# Designing a minibinder against a fungal SET domain protein

The target is a SET domain-containing protein from the Ceratobasidiaceae family of fungi, and the sequence shown may be just one domain of it.

Target sequence: MSIDHLYQFPDLLEVDIHPGSFNSGLKSLTTFKKDQVVAFLTGMSRVQAKSWSTVQCGPGPNDHLELNSVLVYANHSCSPNVIVDVGASDSNKWHFRALKDISPGDDITFFYPSTEWDMMQAFDCKCQEKNCLGNIQGSKYLTYEEVEARGFVSPHIAQLMEERDGGCDTSSRNSD

The binder has 78 residues and starts as: MEEVYNKLVEALETGKISKEELKELLKDYLDELFKMIDSIPDVRVVKEEGNSVILNLGKRFQMRYYKDGSLRLRAISQ

Folding the sequences together gives this model.
Amino acid sequence: MSIDHLYQFPDLLEVDIHPGSFNSGLKSLTTFKKDQVVAFLTGMSRVQAKSWSTVQCGPGPNDHLELNSVLVYANHSCSPNVIVDVGASDSNKWHFRALKDISPGDDITFFYPSTEWDMMQAFDCKCQEKNCLGNIQGSKYLTYEEVEARGFVSPHIAQLMEERDGGCDTSSRNSD
Amino acid sequence: MEEVYNKLVEALETGKISKEELKELLKDYLDELFKMIDSIPDVRVVKEEGNSVILNLGKRFQMRYYKDGSLRLRAISQ
């Protein structure tokens, strides 16, 4: 992560760091109202392969991006307060948006399977929410309803679920 | 972590801590912190406020280090 990441949102967001590997988070410095844009994905870059820090932005195996900002510190929650919207055809419109009201000091969290189909590394969620799914591996291992219940389903996730669940035209498989 | 906090409070007497000493105190934290500390000219220990000690990392960044071992990092707005 570039040190310059900290300049992109100086009065909006703050990085929270604890000892140990992968022990960080993103905090709000201000109030966001439900449906307010928290941050556009300025500085993001397309990459060919997923990694620990990438966000999936399409249905293909190479559809990933690096956020290149403090947004990379946003943790997973099964009851998130933001969504990551990468559905627009114009990537300049891609953004984090508040799913509910956010107060100063709140963690900024999103539901990782809302963008990630098959995560590089699964983990056991520690969010402690009543609706927690436990082991988080991506939407490949979830129903549409489970992802929708967390507030957002990316168009590429919906597409991949349709393909998994037999929405594909089986006649085209035999004609080729 | 309470030991790190107390050493930062002690540094308030001079208002300064070397980059080498700060990196040693934070040795169990993310590698990105070390790169950031290497990139700035000096570290000033500014004040204790509530449950935190405030450090200025050059003129570019501010760190708040809490008694519980958490820290918060932000750019200094210009």
């Amino acid at each position: 992560m570039s040190i310059d990441h900290l300049y992109q949102f100086p009065d909006l967001l703050e990085v929270d760091i604890h000892p140990g590997s992968f022990n960080s988070g993103l905090k709000s410095l201000t109030t966001f109202k439900k449906d307010q844009v928290v941050a556009f994905l300025t500085g993001m870059s397309r990459v060919q392969a997923k990694s620990w820090s990438t966000v999936q932005c399409g249905p293909g195996p190479n559809d990933h991006l690096e956020l290149n900002s403090v947004l990379v510190y946003a943790n997973h929650s099964c009851s998130p307060n933001v969504i990551v919207d990468v559905g627009a055809s114009d990537s300049n419109k891609w953004h984090f948006r508040a799913l509910k009201d956010i107060s100063p000091g709140d963690d900024i969290t999103f539901f990782y399977p809302s963008t990630e189909w098959d995560m590089m590394q699964a983990f056991d969620c520690k969010c402690q929410e009543k609706n927690c799914l436990g082991n988080i591996q991506g939407s490949k291992y979830l129903t549409y309803e489970e992802v929708e219940a967390r507030g957002f389903v990316s168009p590429h996730i919906a597409q991949l679920m349709e393909e998994r669940d037999g929405g594909c035209d089986t006649s085209s498989r035999n004609s080729d | 972590m309470e030991e790190v906090y107390n050493k930062l409070v002690e540094a308030l007497e001079t208002g300064k801590i070397s980059k080498e000493e700060l990196k040693e105190l934070l040795k169990d934290y993310l590698d990105e912190l070390f790169k950031m500390i290497d990139s700035i000219p000096d570290v000033r220990v500014v004040k204790e406020e509530g449950n935190s000690v405030i450090l200025n990392l050059g003129k570019r960044f501010q760190m708040r280090y809490y008694k519980d071992g958490s820290l918060r990092l932000r750019a200094i707005s210009q």

The site lies mostly near the target's N-terminus. It includes the helical residues Ile3, Leu6 and Tyr7, a strand running from Leu13 to His18, and neighboring loops. Every structure and outcome here is computed, and none comes from a binding experiment.

In the starting design, the binder's fourth strand pairs with the target strand through backbone hydrogen bonds, from binder Leu71 to target Ile17 and from binder Leu73 to target Val15. Each step makes one or more replacements in the best design so far, called the reference, and is compared with it.

## Y66L

What happens when Tyr66, in the binder's third strand, becomes leucine?

Y66L is predicted to improve binding and enters the reference. Neither side chain keeps a steady contact with the target, so there is no direct explanation. Elsewhere, binder Arg72 gains a salt bridge with target Asp16, while binder Ala75 loses touch with target Tyr7. The benefit may come from a small adjustment in how the binder's sheet sits.

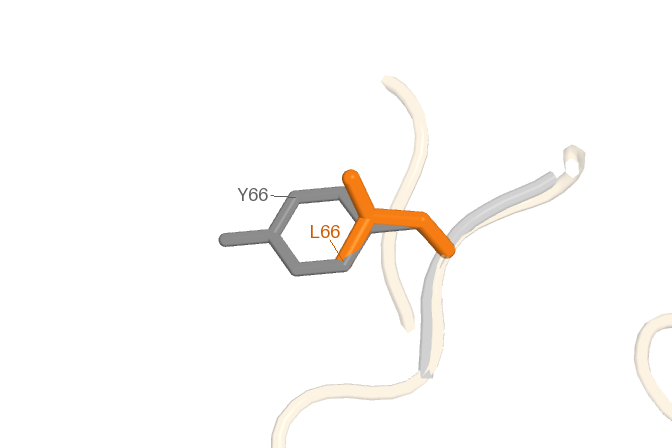
Y66L, with the old side chain gray and the new one orange; target residues, blue in these close-ups, are too distant to appear here. Throughout, dashed lines are the polar contacts of just the one model drawn; the text follows the consensus of the predictions, so the two can differ.

## M1V/L30Q/R64Y

How does the binder fare with replacements at loop positions 1 and 30 and at position 64 in the third strand?

M1V/L30Q/R64Y is expected to leave affinity about the same, and the reference stands. The binder's Met1 rests on target Pro19 and its Arg64 forms a salt bridge with target Glu14, and valine and tyrosine keep neither contact. Leu30 packs against target Ile17, whereas the polar glutamine only brushes it and nearby residues. These contacts appear dispensable, although opposing effects could be hidden within the group.

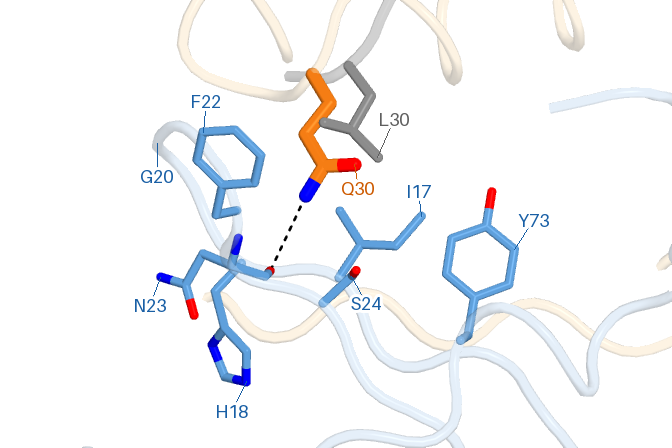
L30Q near target Ile17, His18, Gly20, Phe22, Asn23 and Ser24.

## L30P

What does proline do in place of the binder's loop residue Leu30?

The modelled interface improves with L30P, which is carried forward. Proline lies against target Ile17 as leucine does, so the contacts alone do not account for the gain. Its ring restricts the backbone and may steady the loop while still offering a nonpolar surface.

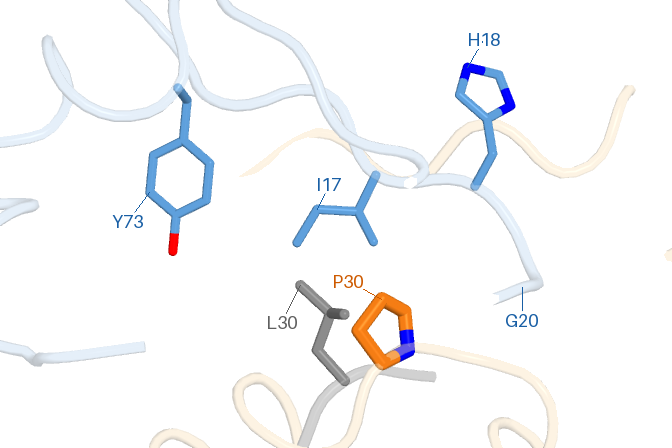
L30P beside target Ile17, His18, Gly20 and Tyr73.

## E13A/M36F/P41E

What follows from changing the binder's Glu13 in the first helix, Met36 in the third helix and Pro41 in a loop?

E13A/M36F/P41E is predicted to stabilize the complex, and all three replacements join the reference. Positions 13 and 41 have no lasting target contact before or after. Met36 only grazes target Met1 and Leu6, while phenylalanine settles against both and against Ile3. A broad nonpolar ring suits this hydrophobic patch, but the step cannot separate its contribution from the other two.

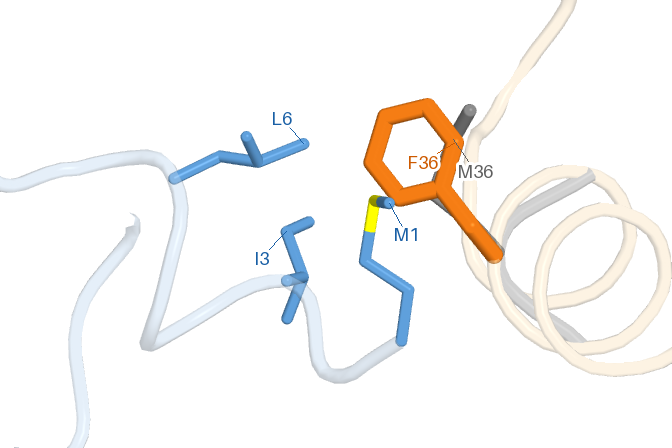
M36F with target Met1, Ile3 and Leu6.

## R60W/F61I/A75I

How does the complex respond to replacing the binder's loop residue Arg60 together with strand residues Phe61 and Ala75?

R60W/F61I/A75I is expected to reduce affinity sharply and is discarded. Arg60 and Phe61 both lie against target Tyr7. Tryptophan hardly reaches it, and Ile61 retains only target Ile3 and Leu6. Ile75 adds target Leu6 and Tyr7 to alanine's contact with Pro10, while binder Arg72 moves off target Lys27. Losing the aromatic ring at 61 or crowding position 75 could be responsible, but neither is tested alone.

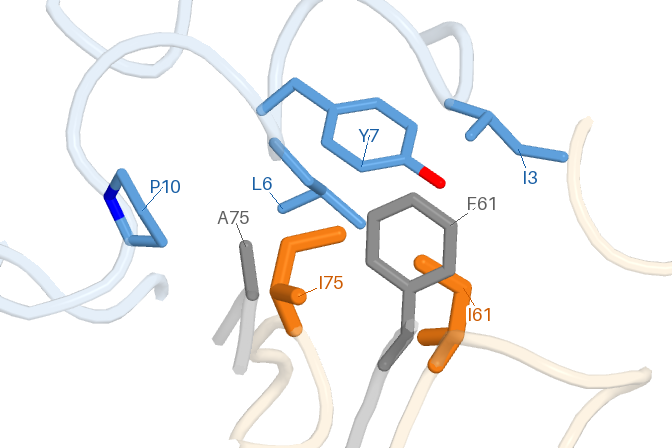
A75I and F61I among target Ile3, Leu6, Tyr7 and Pro10.

## F36Y

What is the effect of adding a hydroxyl to Phe36 in the binder's third helix?

F36Y is predicted to impair binding, so phenylalanine stays. Tyrosine still meets target Ile3 and Leu6 but loses target Met1. Binder Leu73 also parts from target Ile17, although binder Arg60 gains a salt bridge with target Asp4. The polar hydroxyl probably fits poorly in this nonpolar patch.

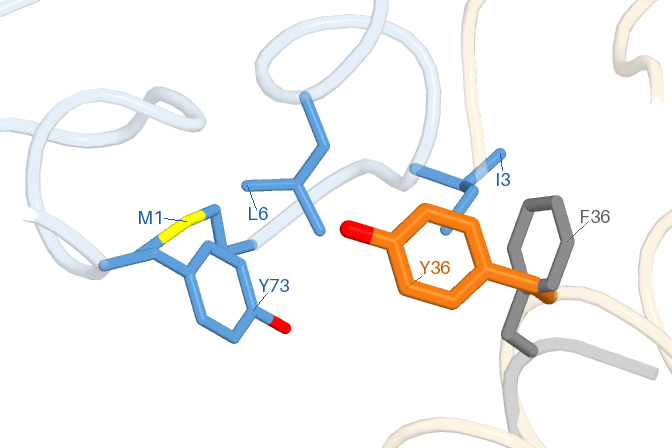
F36Y near target Met1, Ile3, Leu6 and Tyr73.

## F36A

What if the same helical position holds alanine?

With F36A the modelled interface deteriorates, and the reference keeps Phe36. In place of a ring covering target Met1, Ile3 and Leu6, a methyl group just skims Ile3. Binder Leu73 picks up target Leu6, apparently without making up the loss. Together with the tyrosine result, this suggests that the position needs both bulk and a fully nonpolar side chain.

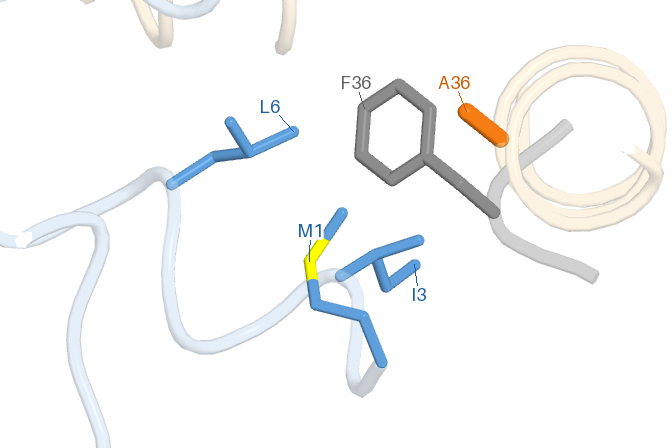
F36A facing target Met1, Ile3 and Leu6.

## R60F

How does phenylalanine compare with Arg60 in the binder's loop?

R60F makes little difference to predicted binding and is not adopted. Arginine leans on target Tyr7, whereas phenylalanine finds no steady partner, even though aromatic rings can stack. Binder Leu73 also loses its packing with target Ile17. Neither contact seems essential.

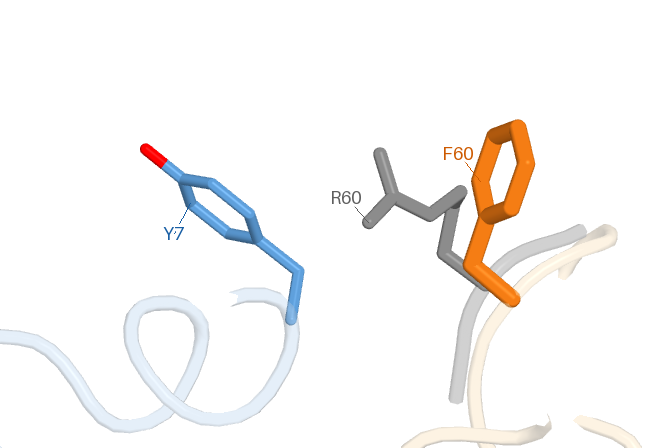
R60F and target Tyr7.

## E32D

What comes of shortening Glu32, in the binder's third helix, to aspartate?

Affinity is expected to hold about level with E32D, so Glu32 remains. Glutamate packs against target Met1 and hydrogen bonds to target Tyr73. Aspartate has the same charge but less reach, and comes only into light contact with them. These interactions probably contribute little.

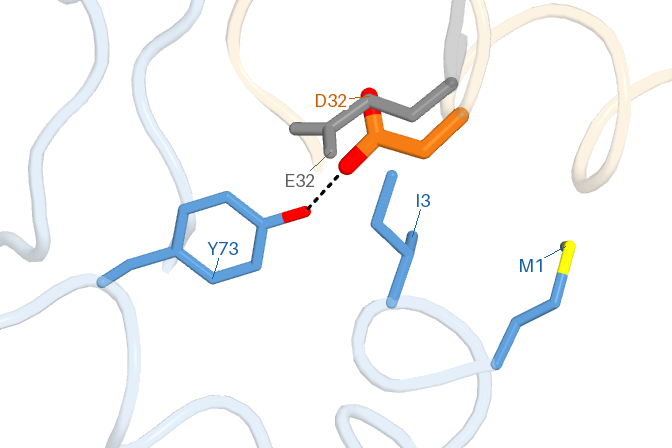
E32D near target Met1, Ile3 and Tyr73.

## R60K/R64K/R74F

What happens when the binder's arginines at loop position 60 and strand positions 64 and 74 are replaced together?

R60K/R64K/R74F is predicted to leave the complex about as stable, and the reference is unchanged. The lysines give up the Arg60 contact with target Tyr7 and the Arg64 salt bridge with target Glu14. Phe74 cannot reproduce arginine's salt bridge with target Asp11, but it preserves the packing on target Glu14 and Leu29. Binder Leu73 again slips off target Ile17. A salt bridge in a model is evidently not always one the design depends on.

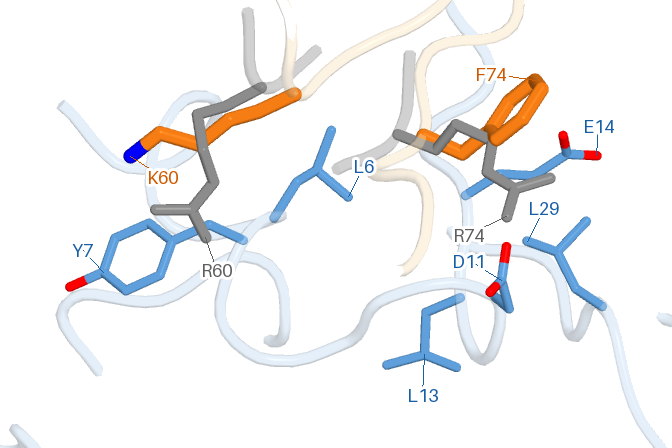
R74F and R60K with target Tyr7, Asp11, Glu14 and Leu29.

## R72Y

How does tyrosine perform in place of Arg72 on the binder's fourth strand?

R72Y is predicted to destabilize the complex severely and is dropped. Arginine lies across target Glu14, Asp16 and Lys27, forming salt bridges with both acids despite the lysine's like charge. Tyrosine covers the same residues but has no charge to pair with the acids. The hydrogen bond from binder Ser70 to target Asp16 also disappears. Covering this surface seems to be no substitute for matching its charge.

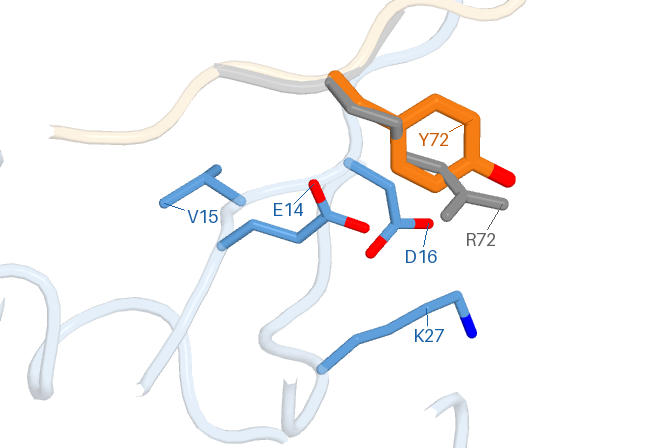
R72Y over target Glu14, Val15, Asp16 and Lys27.

## R72S

What about a small polar serine at the same strand position?

R72S is expected to reduce affinity, though less than tyrosine does, and Arg72 stays. Serine touches and hydrogen bonds to target Glu14, but arginine's salt bridges are gone. Binder Arg64 and Ser70 also lose their bonds to target Glu14 and Asp16, respectively. Among other rearrangements, binder Arg74 forms a salt bridge with Glu14. These new polar partners for the acid may soften the loss.

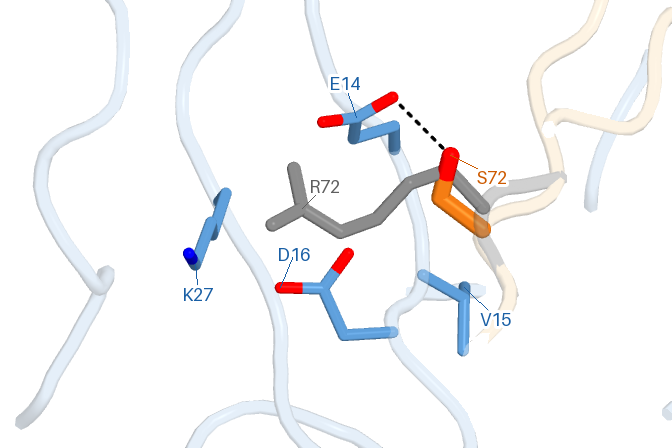
R72S with target Glu14, Val15, Asp16 and Lys27.

## I76V

What does trimming Ile76 to valine do at the end of the binder's fourth strand?

The modelled interface is about as good with I76V, which is not carried forward. Isoleucine only skims target Pro10, and valine is similarly marginal beside Pro10 and Asp11, so the lost carbon probably matters little. Binder Leu73 gains contact with target Leu6, and binder Arg74 loses its salt bridge with target Asp11, again with no evident net cost.

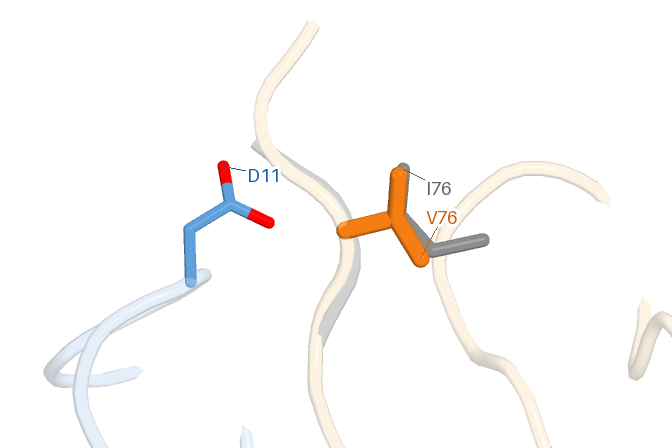
I76V next to target Asp11.

## R72I

How does isoleucine, a residue common in strands, fare in place of the binder's Arg72?

R72I is predicted to impair binding greatly and is set aside. Of arginine's target partners, isoleucine touches only Glu14, and it forms no salt bridge. The binder shifts on the target, separating its Phe61 from target Tyr7, its Arg64 from Glu14 and its Ser70 from Asp16. Every replacement tried here removes the positive charge, which is the likeliest shared cause of the losses.

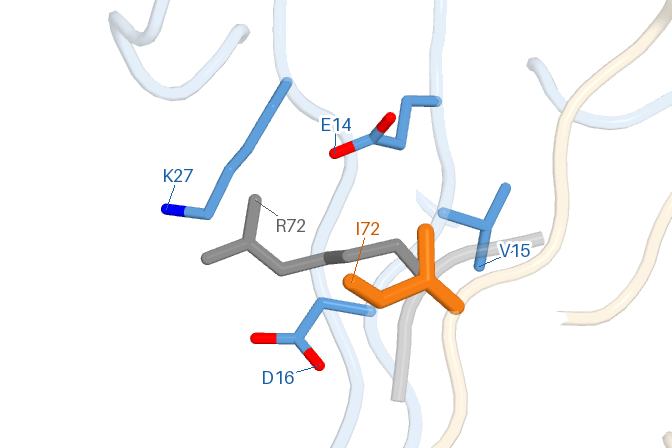
R72I against target Glu14, Val15, Asp16 and Lys27.

## A75P

What does proline do in place of Ala75 in the binder's fourth strand?

The modelled interface deteriorates markedly with A75P, so alanine is retained. Proline keeps alanine's contact with target Pro10 and adds Leu6. However, binder Arg74 leaves target Leu29, and binder Ser77 loses its hydrogen bond to target Asp11. Proline lacks a backbone NH and fits poorly in strands, so it may distort this segment. As with Ile75 earlier, a larger side chain adds contacts within a poorer design.

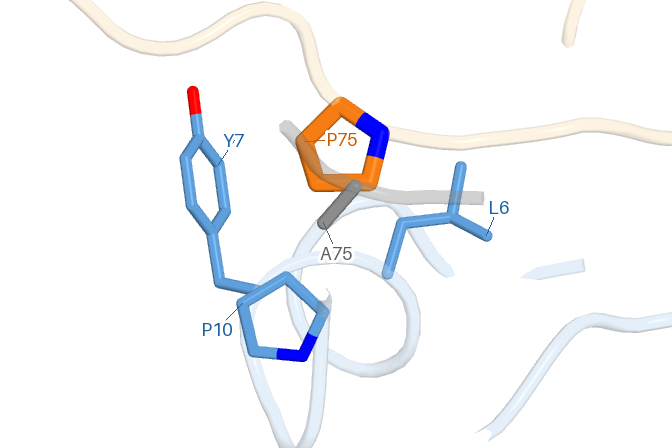
A75P beside target Leu6, Tyr7 and Pro10.

## R60K

What does lysine do at the binder's loop position 60 on its own?

R60K is expected to have no appreciable effect on affinity, and Arg60 remains. Lysine keeps the charge but loses the contact with target Tyr7. This agrees with the phenylalanine result and suggests a tolerant position.

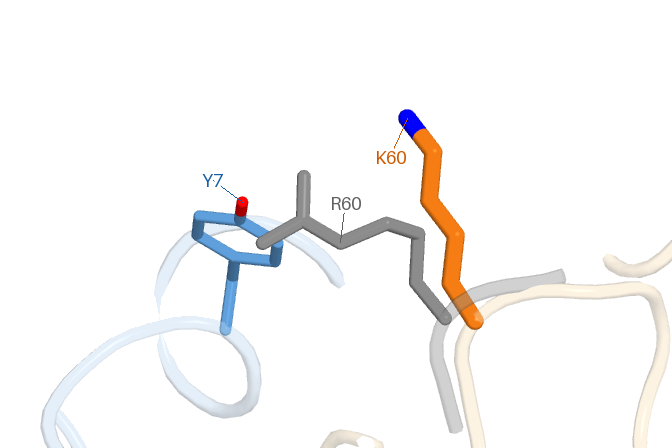
R60K and target Tyr7.

## The resulting design

The best design carries E13A/L30P/M36F/P41E/Y66L. It is predicted to bind far better than the starting design, and its interface is modelled with confidence.

Final sequence: MEEVYNKLVEALATGKISKEELKELLKDYPDELFKFIDSIEDVRVVKEEGNSVILNLGKRFQMRYLKDGSLRLRAISQ

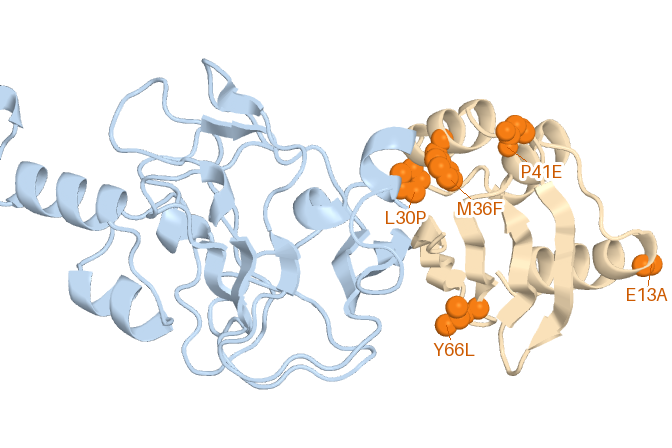
The whole final complex, with the target pale blue, the binder pale orange and side chains that differ from the start as orange spheres.

## What this target wants from a binder

The predictions favor a binder strand that pairs with the backbone of target Val15 and Ile17 and places arginine at position 72, across target Glu14 and Asp16. Tyrosine, isoleucine and serine all fall short there.

They also favor nonpolar cover for target Met1, Ile3 and Leu6. Phenylalanine at binder position 36 provides it better than tyrosine or alanine. Binder Phe61, against target Ile3, Leu6 and Tyr7, is worth keeping, although it is changed only as part of a group. Proline is favored at binder loop position 30, beside target Ile17, but should be avoided at strand position 75, where alanine is the safest choice seen. Leucine is preferred to tyrosine at binder position 66, despite making no steady target contact.

Binder positions 1, 32, 60, 64, 74 and 76 look more forgiving, though the evidence for 1, 64 and 74 comes from combined replacements. Overall, the predictions favor matching the charge of the acidic strand and the shape of the hydrophobic patch over simply adding contacts.